# Antibody edits against a Desulfatibacillum anti-sigma factor antagonist

The target is an anti-sigma factor antagonist from Desulfatibacillum.

Target sequence: MRIHSKQEQDVMILTPMEKNIDASIQDEFKAALVEAIDEGHKKIVLDLSHVKFLDSSGLGVMVSMVKKLSGSGALAFCGIQEQVGQVFSLTRLDRVFNIYPNKNVALDALVSKGPATEGAV

Starting antibody Fv, each chain numbered sequentially: VH: EVQLVQSGAEVKEPGSSVKVSCKASGGTFSDLFISWVRQAPGQGLEWMGVIVPGFGTANYAQKFQGRVTITADESTTTVYMELSSLRSDDTALYYCARADLVGVFPSGIHIIFDPWGQGTLVTVSS VL: AIRMTQSPSSLSASVGDRVTITCRASQSIYYALNWYQQKPGKAPKVLIYGASSLQSGVPSRFSGSGSGTDFTLTISRLQPEDFATYYCQQFSSPELSFGGGTKVEIK

Co-folded model of the target and the binder:
């Protein structure tokens, strides 16, 4: 699995280059996010702008990682394409996830606002 | 494979509440999205809501907003649906089902209910 | 919620007949429609997802078509085991909904 990483100030931006985040790459996807957290990154932007397809396992990893950073950091999402956004709306994860239109907006939000617990639910 | 086993039939009086359980096995519980669907005798299927067990966040059909509460207990891998202020027209068979995401190229992400629990009959005496 | 209208509400047919069931959405749902089969005393079972995709293990005599607002489930050669009620279900909006069902009775 190819994931581009770039640190901007105190925010790590992770960009999966895969069109599909599904069961076939679930373990590698989770490992990349866990590695960023283990390296001490507390503010992470997950740029999904290349992602067209997401199954239950890929979504489950995202849920797990948002919970893992809850209270100690922030995981924000950006670049959500329409079909992925439909899944977030159906599950009401759009009310829980910090979602922004693009990485620049997400970066500005995390740099200026601190951990995900600000702006609660 | 994921399996859903529900609690047994219940008989309730009007004005009371019912809490139906749905125990999940197979797969990772926090990754399952569990929906509740009911079916009154001789009637069609009616979606009630869905929960994401990992957050405990739920989305409810507008018809049931304010009367239904869906919760999850990760330690027992069990989802609960509680319906309050019961009326005789709440007599129904209550199903839990996994809301499974299925990818189909090129049409994208689809959401199907698979598998279903066996159903729990709730009878509200008139 | 998006209103789903199925027709007919019931039908009777002979083994070997071609059966067609329709489902109409109150607004465009593109391809966001599933078909379920429910036999008496059983939980529903998905047959078709995304309007036309056949679920694994479902006989090829079942097919789905349509997009936008008008959808069709077809059984090309009705078998005795196809006696059931059929439901369409949309997943285009966050509030999911089912059609009213079509009961298929075999003479």

The structures and outcomes below are computed predictions, unverified by experiment.

## Heavy p.Asp31Thr and heavy p.Ile109Asp

This candidate is a better predicted binder than the starting design and becomes the running best. Heavy Thr31 keeps the aspartate's contact with target Gly60. In CDR-H3, heavy Asp109 gives up the isoleucine's packing against target Val87 but hydrogen-bonds to the backbones of target Leu54 and Gln83, while heavy Ile111 picks up Val87. Satisfying exposed backbone plausibly helps, though the two edits share the credit.

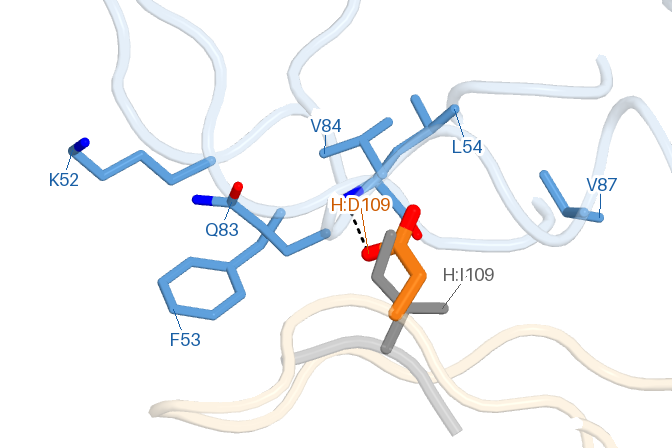
Heavy p.Ile109Asp near target Phe53, Leu54 and Gln83, with the old side chain gray, the new one orange and target residues blue. Each close-up shows one of several predicted models, with close polar atoms joined by dashes; the description keeps to bonds found in a majority of the models.

## Heavy p.Asn59Val

The result is a far poorer predicted binder than the running best. Heavy Asn59, in CDR-H2, hydrogen-bonds to the target Leu90 backbone and rests against target Arg92. Valine's side chain cannot make that bond, which may explain why the model finds no reliable placement.

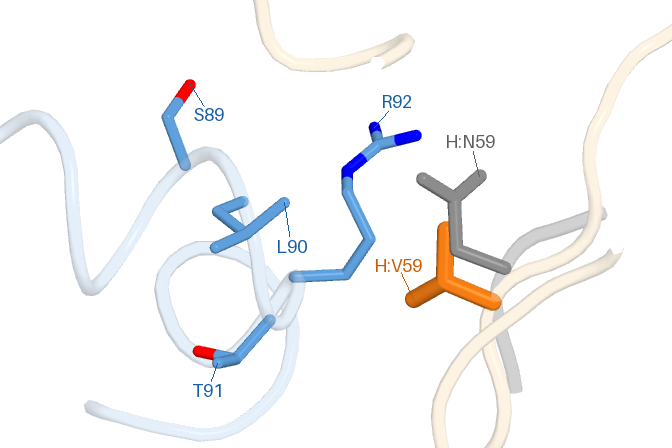
Heavy p.Asn59Val with target Leu90 and Arg92.

## Heavy p.Asp100Asn and heavy p.Gly108Ser

Together these make a poorer predicted binder. Heavy Asn100 preserves the hydrogen bond to target Ser56. Heavy Ser108 bonds to the backbones of target Lys52 and Leu54, where glycine made only glancing contact. However, heavy Asp109 loses its bond to that same Leu54, and heavy Ile111 leaves target Val87, so new contacts may simply displace useful ones.

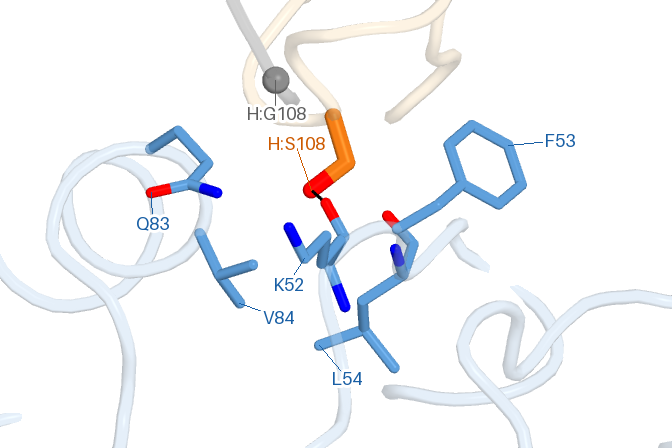
Heavy p.Gly108Ser with target Lys52, Phe53 and Leu54.

## Heavy p.Gly108Gln

This candidate is also a poorer predicted binder. Heavy Gln108 only grazes target Phe53 and Gln86, and heavy Ile111 again loses target Val87. Glycine's flexibility may help CDR-H3 settle here.

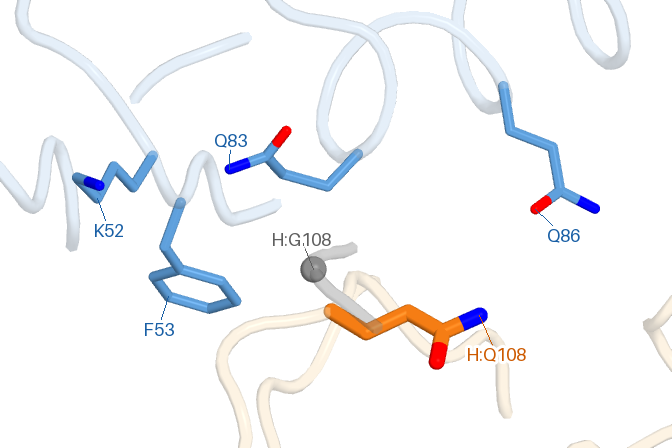
Heavy p.Gly108Gln with target Phe53 and Gln86.

## Heavy p.Thr31Arg and heavy p.Phe55Leu

The pair gives a poorer predicted binder. Heavy Phe55 lies against target Val63, Val66, Lys67, Leu93, Val96 and Phe97. The smaller leucine retains only Val63, and heavy Gly54 loses its backbone bond to target Lys67. Heavy Arg31 hydrogen-bonds to target Gln26 but brings positive charge near target Lys30. Both lost packing and repulsion could contribute.

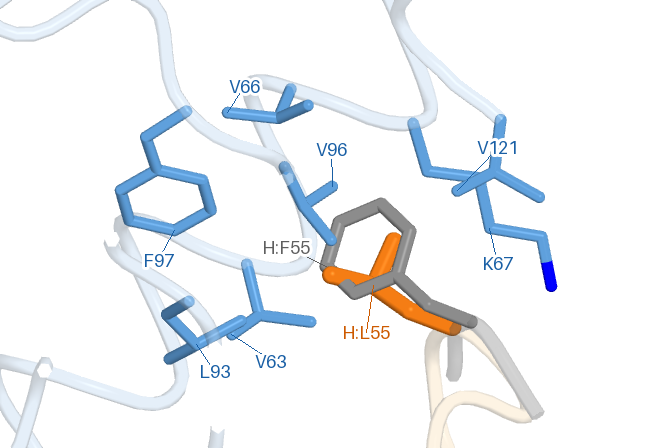
Heavy p.Phe55Leu with target Val63, Val66, Leu93 and Phe97.

## Heavy p.Phe55Gln and heavy p.Arg98Gln

Here we get a far poorer predicted binder, with no dependable bound arrangement. Polar glutamine seems ill suited to the greasy patch that heavy Phe55 covers. Heavy Arg98 merely brushes target Ser56, but it could support CDR-H3 internally, so either edit may be responsible.

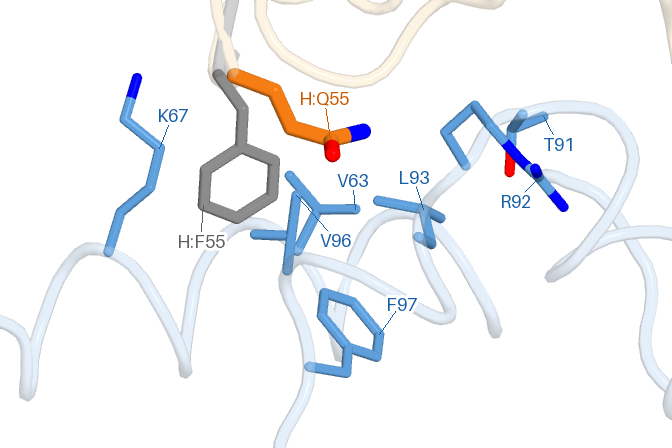
Heavy p.Phe55Gln laid onto the earlier design's pose, with target Val63, Leu93 and Phe97.

## Heavy p.Phe55Tyr

One added hydroxyl makes a poorer predicted binder. The ring keeps most of its neighbours but loses target Val66. Also gone are the heavy Val52 contact with target Leu93, the heavy Glu74 salt bridge to target Lys67 and the heavy Asp100 bond to target Ser56. Accommodating the hydroxyl may nudge the antibody out of position.

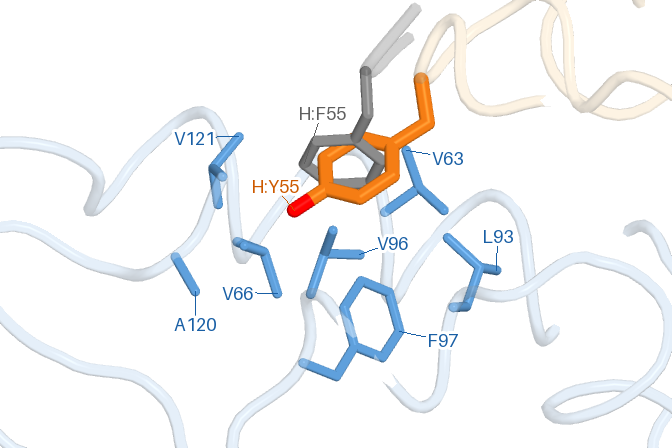
Heavy p.Phe55Tyr with target Val63, Val66 and Val96.

## Heavy p.Phe55Trp

Tryptophan yields a far poorer predicted binder that the model cannot place with confidence. Its double ring may be too bulky for the patch around target Val63 and Leu93. Taken together, the substitutions suggest this site selects for shape as well as hydrophobicity.

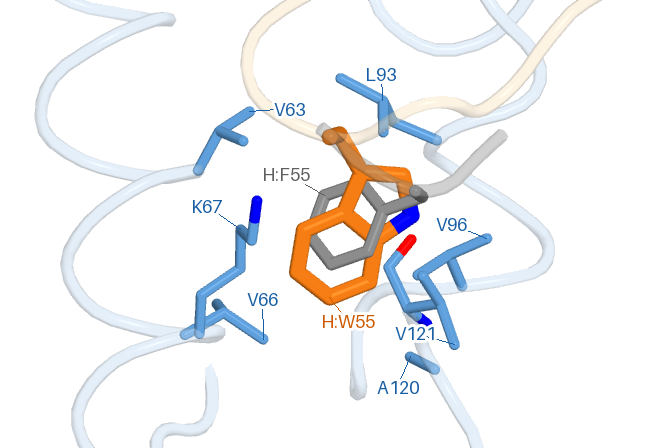
Heavy p.Phe55Trp with target Val63, Leu93 and Val96.

## Heavy p.Gly103Ile

This candidate is a far better predicted binder and becomes the running best. Heavy Gly103, in CDR-H3, hardly reaches target Phe53. Isoleucine nestles against target Leu54, Leu59, Val87 and Phe88 and makes a main-chain hydrogen bond with Leu54. Filling this hydrophobic site probably drives the gain.

The pose shifts too. Heavy Thr31 gains target Ser57, and heavy Phe33 gains target Ser56 and Leu93. Heavy Phe55 lets go of target Leu93 and Phe97, and the heavy Glu74 salt bridge disappears.

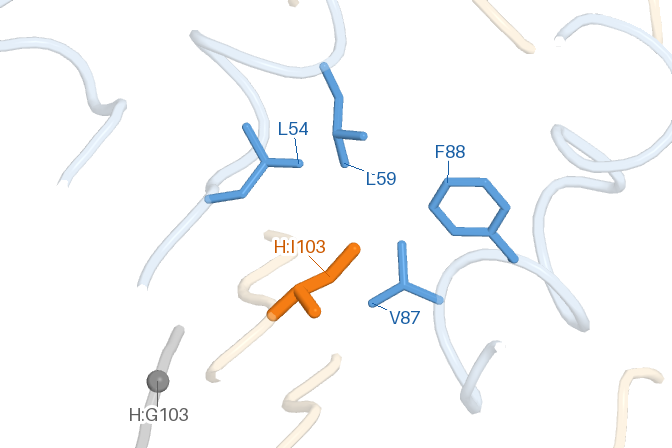
Heavy p.Gly103Ile, the old binder laid onto the new pose, with target Leu54, Leu59, Val87 and Phe88.

## Heavy p.Asp109Ile

Restoring isoleucine produces a far poorer predicted binder than the new running best, with no trustworthy pose. In the shifted complex, heavy Asp109 hydrogen-bonds to the backbones of target Gln86 and Val87, near the start of a helix. A carboxylate suits the free amides typical of such sites, and isoleucine's side chain offers them nothing.

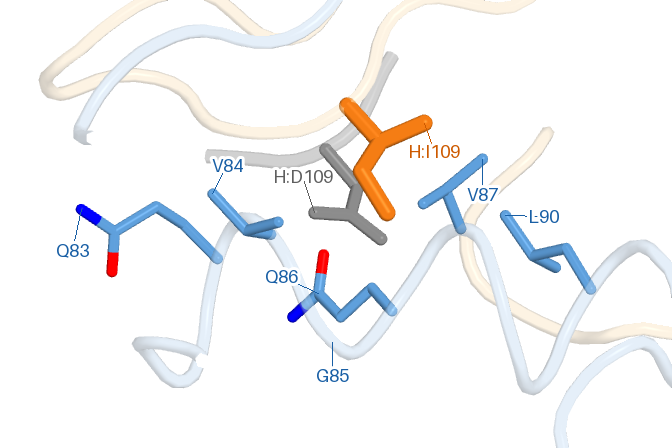
Heavy p.Asp109Ile with target Gly85, Gln86 and Val87.

## Heavy p.Ser30Asp and heavy p.Phe33Val

These CDR-H1 edits make a far poorer predicted binder. Heavy Phe33 spans target Ser56, Leu59, Thr91 and Leu93, whereas valine reaches only Thr91. Heavy position 30 stays peripheral, skimming target Lys67 instead of Gly60. Losing the ring is the likelier cause, although neither edit is tested alone.

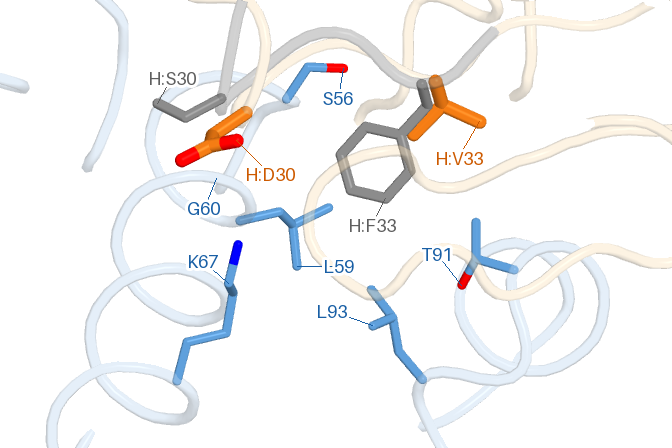
Heavy p.Phe33Val and p.Ser30Asp with target Leu59, Lys67, Thr91 and Leu93.

## Heavy p.Gly54Ala and heavy p.Asp109Ile

This combination is a far poorer predicted binder. Heavy Ile109 packs against target Val84 and Val87 without the aspartate's hydrogen bonds, and heavy Ala54 lacks glycine's backbone bond to target Lys67. Heavy Phe33 also loses target Thr91 and Leu93. The heavy Glu74 salt bridge returns, but evidently does not compensate.

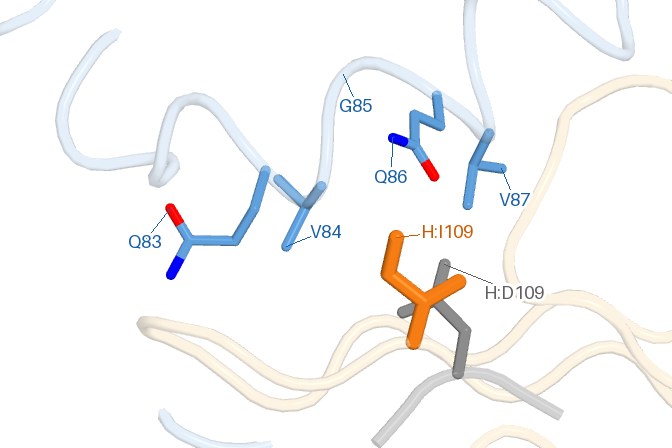
Heavy p.Asp109Ile with target Val84, Gln86 and Val87.

## Light p.Ala32Lys and light p.Pro94Asp

The candidate comes out a poorer predicted binder. Light Asp94 keeps proline's contact with target Ser89 and adds a salt bridge to target Arg92. Light Lys32 presses on target Gln86, which alanine scarcely meets. Although light Ser92 gains a backbone bond to that glutamine, heavy Asp109, heavy Ile111 and light Phe91 all lose packing against it, suggesting crowding.

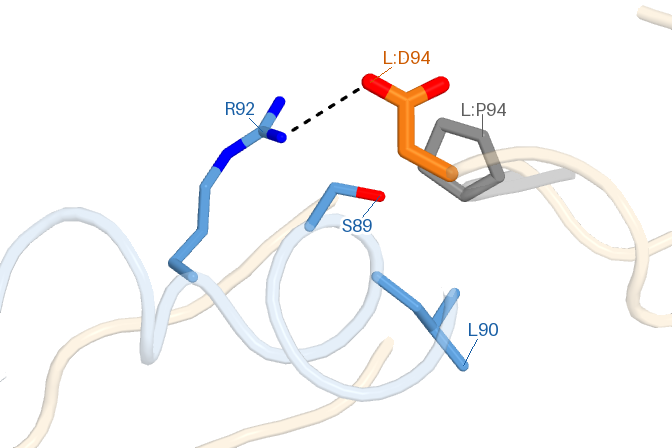
Light p.Pro94Asp with target Ser89 and Arg92.

## Heavy p.Gly54Ala

Alone, this edit gives a comparable predicted binder and is not carried forward. Heavy Ala54 keeps the backbone bond to target Lys67 and adds contact with target Val63. The methyl appears tolerated, pointing to heavy p.Asp109Ile as the main problem in their earlier pairing.

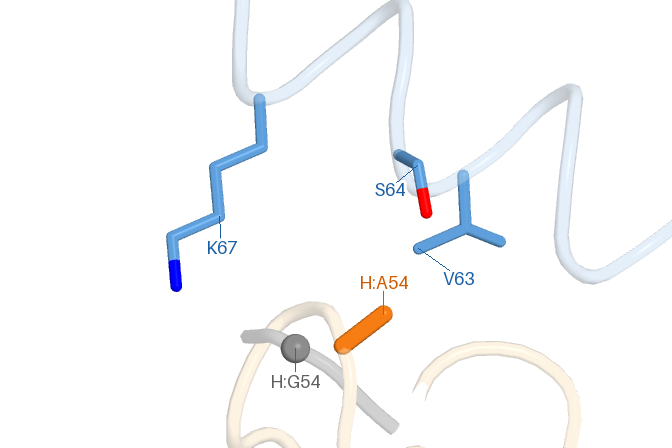
Heavy p.Gly54Ala with target Val63 and Lys67.

## Heavy p.Ile112Ser and light p.Pro94Asp

Neither a better nor a poorer predicted binder emerges, so the running best stays. Heavy position 112 has no consistent target contact with either side chain. Light Asp94 still meets target Ser89, this time without a salt bridge, and light Phe91 loses target Gln86.

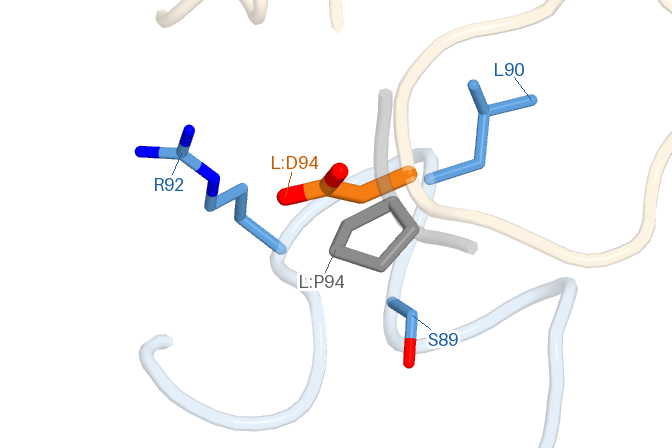
Light p.Pro94Asp with target Ser89, Leu90 and Arg92.

## Light p.Pro94Asp

By itself, aspartate makes an essentially equivalent predicted binder and is not kept. It contacts target Ser89 and forms the salt bridge to target Arg92, perhaps gaining little because water competes for both charges. This neutral result implicates light p.Ala32Lys in their poorer pairing.

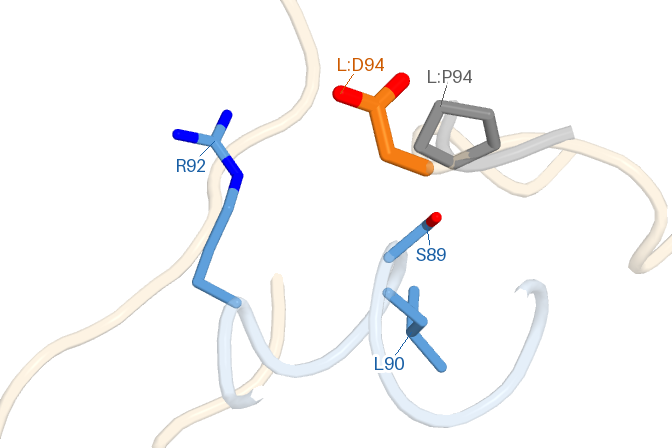
Light p.Pro94Asp with target Ser89 and Arg92.

## Light p.Ser92Asn

This candidate is about as good a predicted binder as the running best, which stays. Light Asn92 hydrogen-bonds to target Gln86, which serine only grazes. The contacts do not explain why that brings no gain.

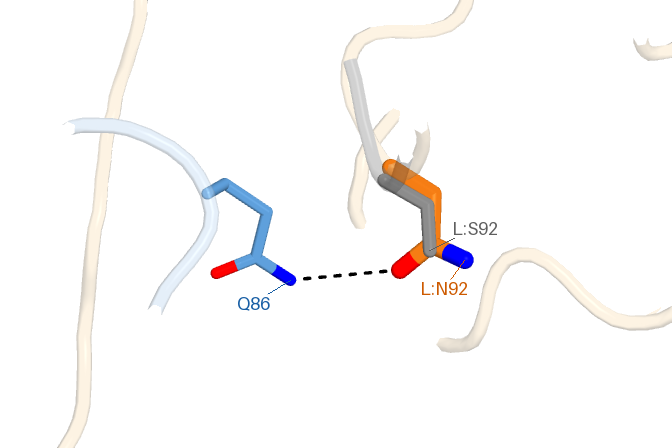
Light p.Ser92Asn with target Gln86.

## The overall best design

The best design carries heavy p.Asp31Thr, p.Gly103Ile and p.Ile109Asp. It is a far better predicted binder than the start, with a confidently modelled interface.

Final sequence: VH: EVQLVQSGAEVKEPGSSVKVSCKASGGTFSTLFISWVRQAPGQGLEWMGVIVPGFGTANYAQKFQGRVTITADESTTTVYMELSSLRSDDTALYYCARADLVIVFPSGDHIIFDPWGQGTLVTVSS VL: AIRMTQSPSSLSASVGDRVTITCRASQSIYYALNWYQQKPGKAPKVLIYGASSLQSGVPSRFSGSGSGTDFTLTISRLQPEDFATYYCQQFSSPELSFGGGTKVEIK

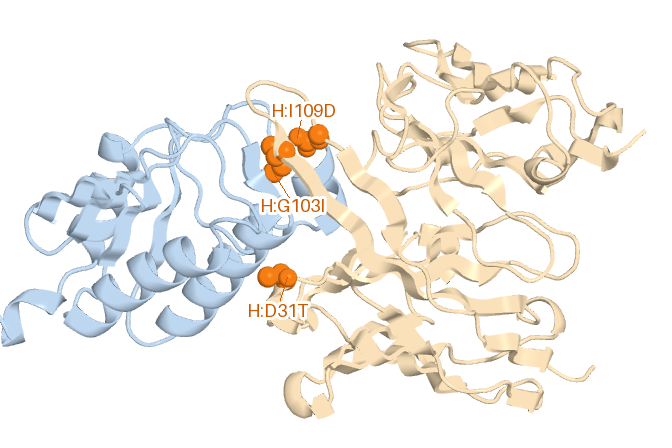
The whole final complex, target pale blue and binder pale orange, with side chains that differ from the start as orange spheres.

## What this target wants

The predictions favor a heavy-chain interface that combines fitted hydrophobic side chains with hydrogen bonds to target backbone. Heavy 103 wants a nonpolar side chain, here isoleucine, among target Leu54, Leu59, Val87 and Phe88. Heavy 109 favors aspartate facing the backbone of target Gln86 and Val87, and heavy 59 favors asparagine bonding to the target Leu90 backbone.

Phenylalanine beats every alternative tried at heavy 55, beside target Val63 and Val66, though those comparisons precede the pose shift. The ring at heavy 33 also looks worth keeping, on evidence from a paired edit. Heavy Leu101 and Phe105 add packing and backbone bonds but remain untested.

The predictions argue against replacing the polar anchors at heavy 59 and 109 with hydrophobic residues, enlarging heavy Gly108, and probably crowding target Gln86 with lysine at light 32. Extra polar contacts from light 92 or 94 bring no clear predicted benefit.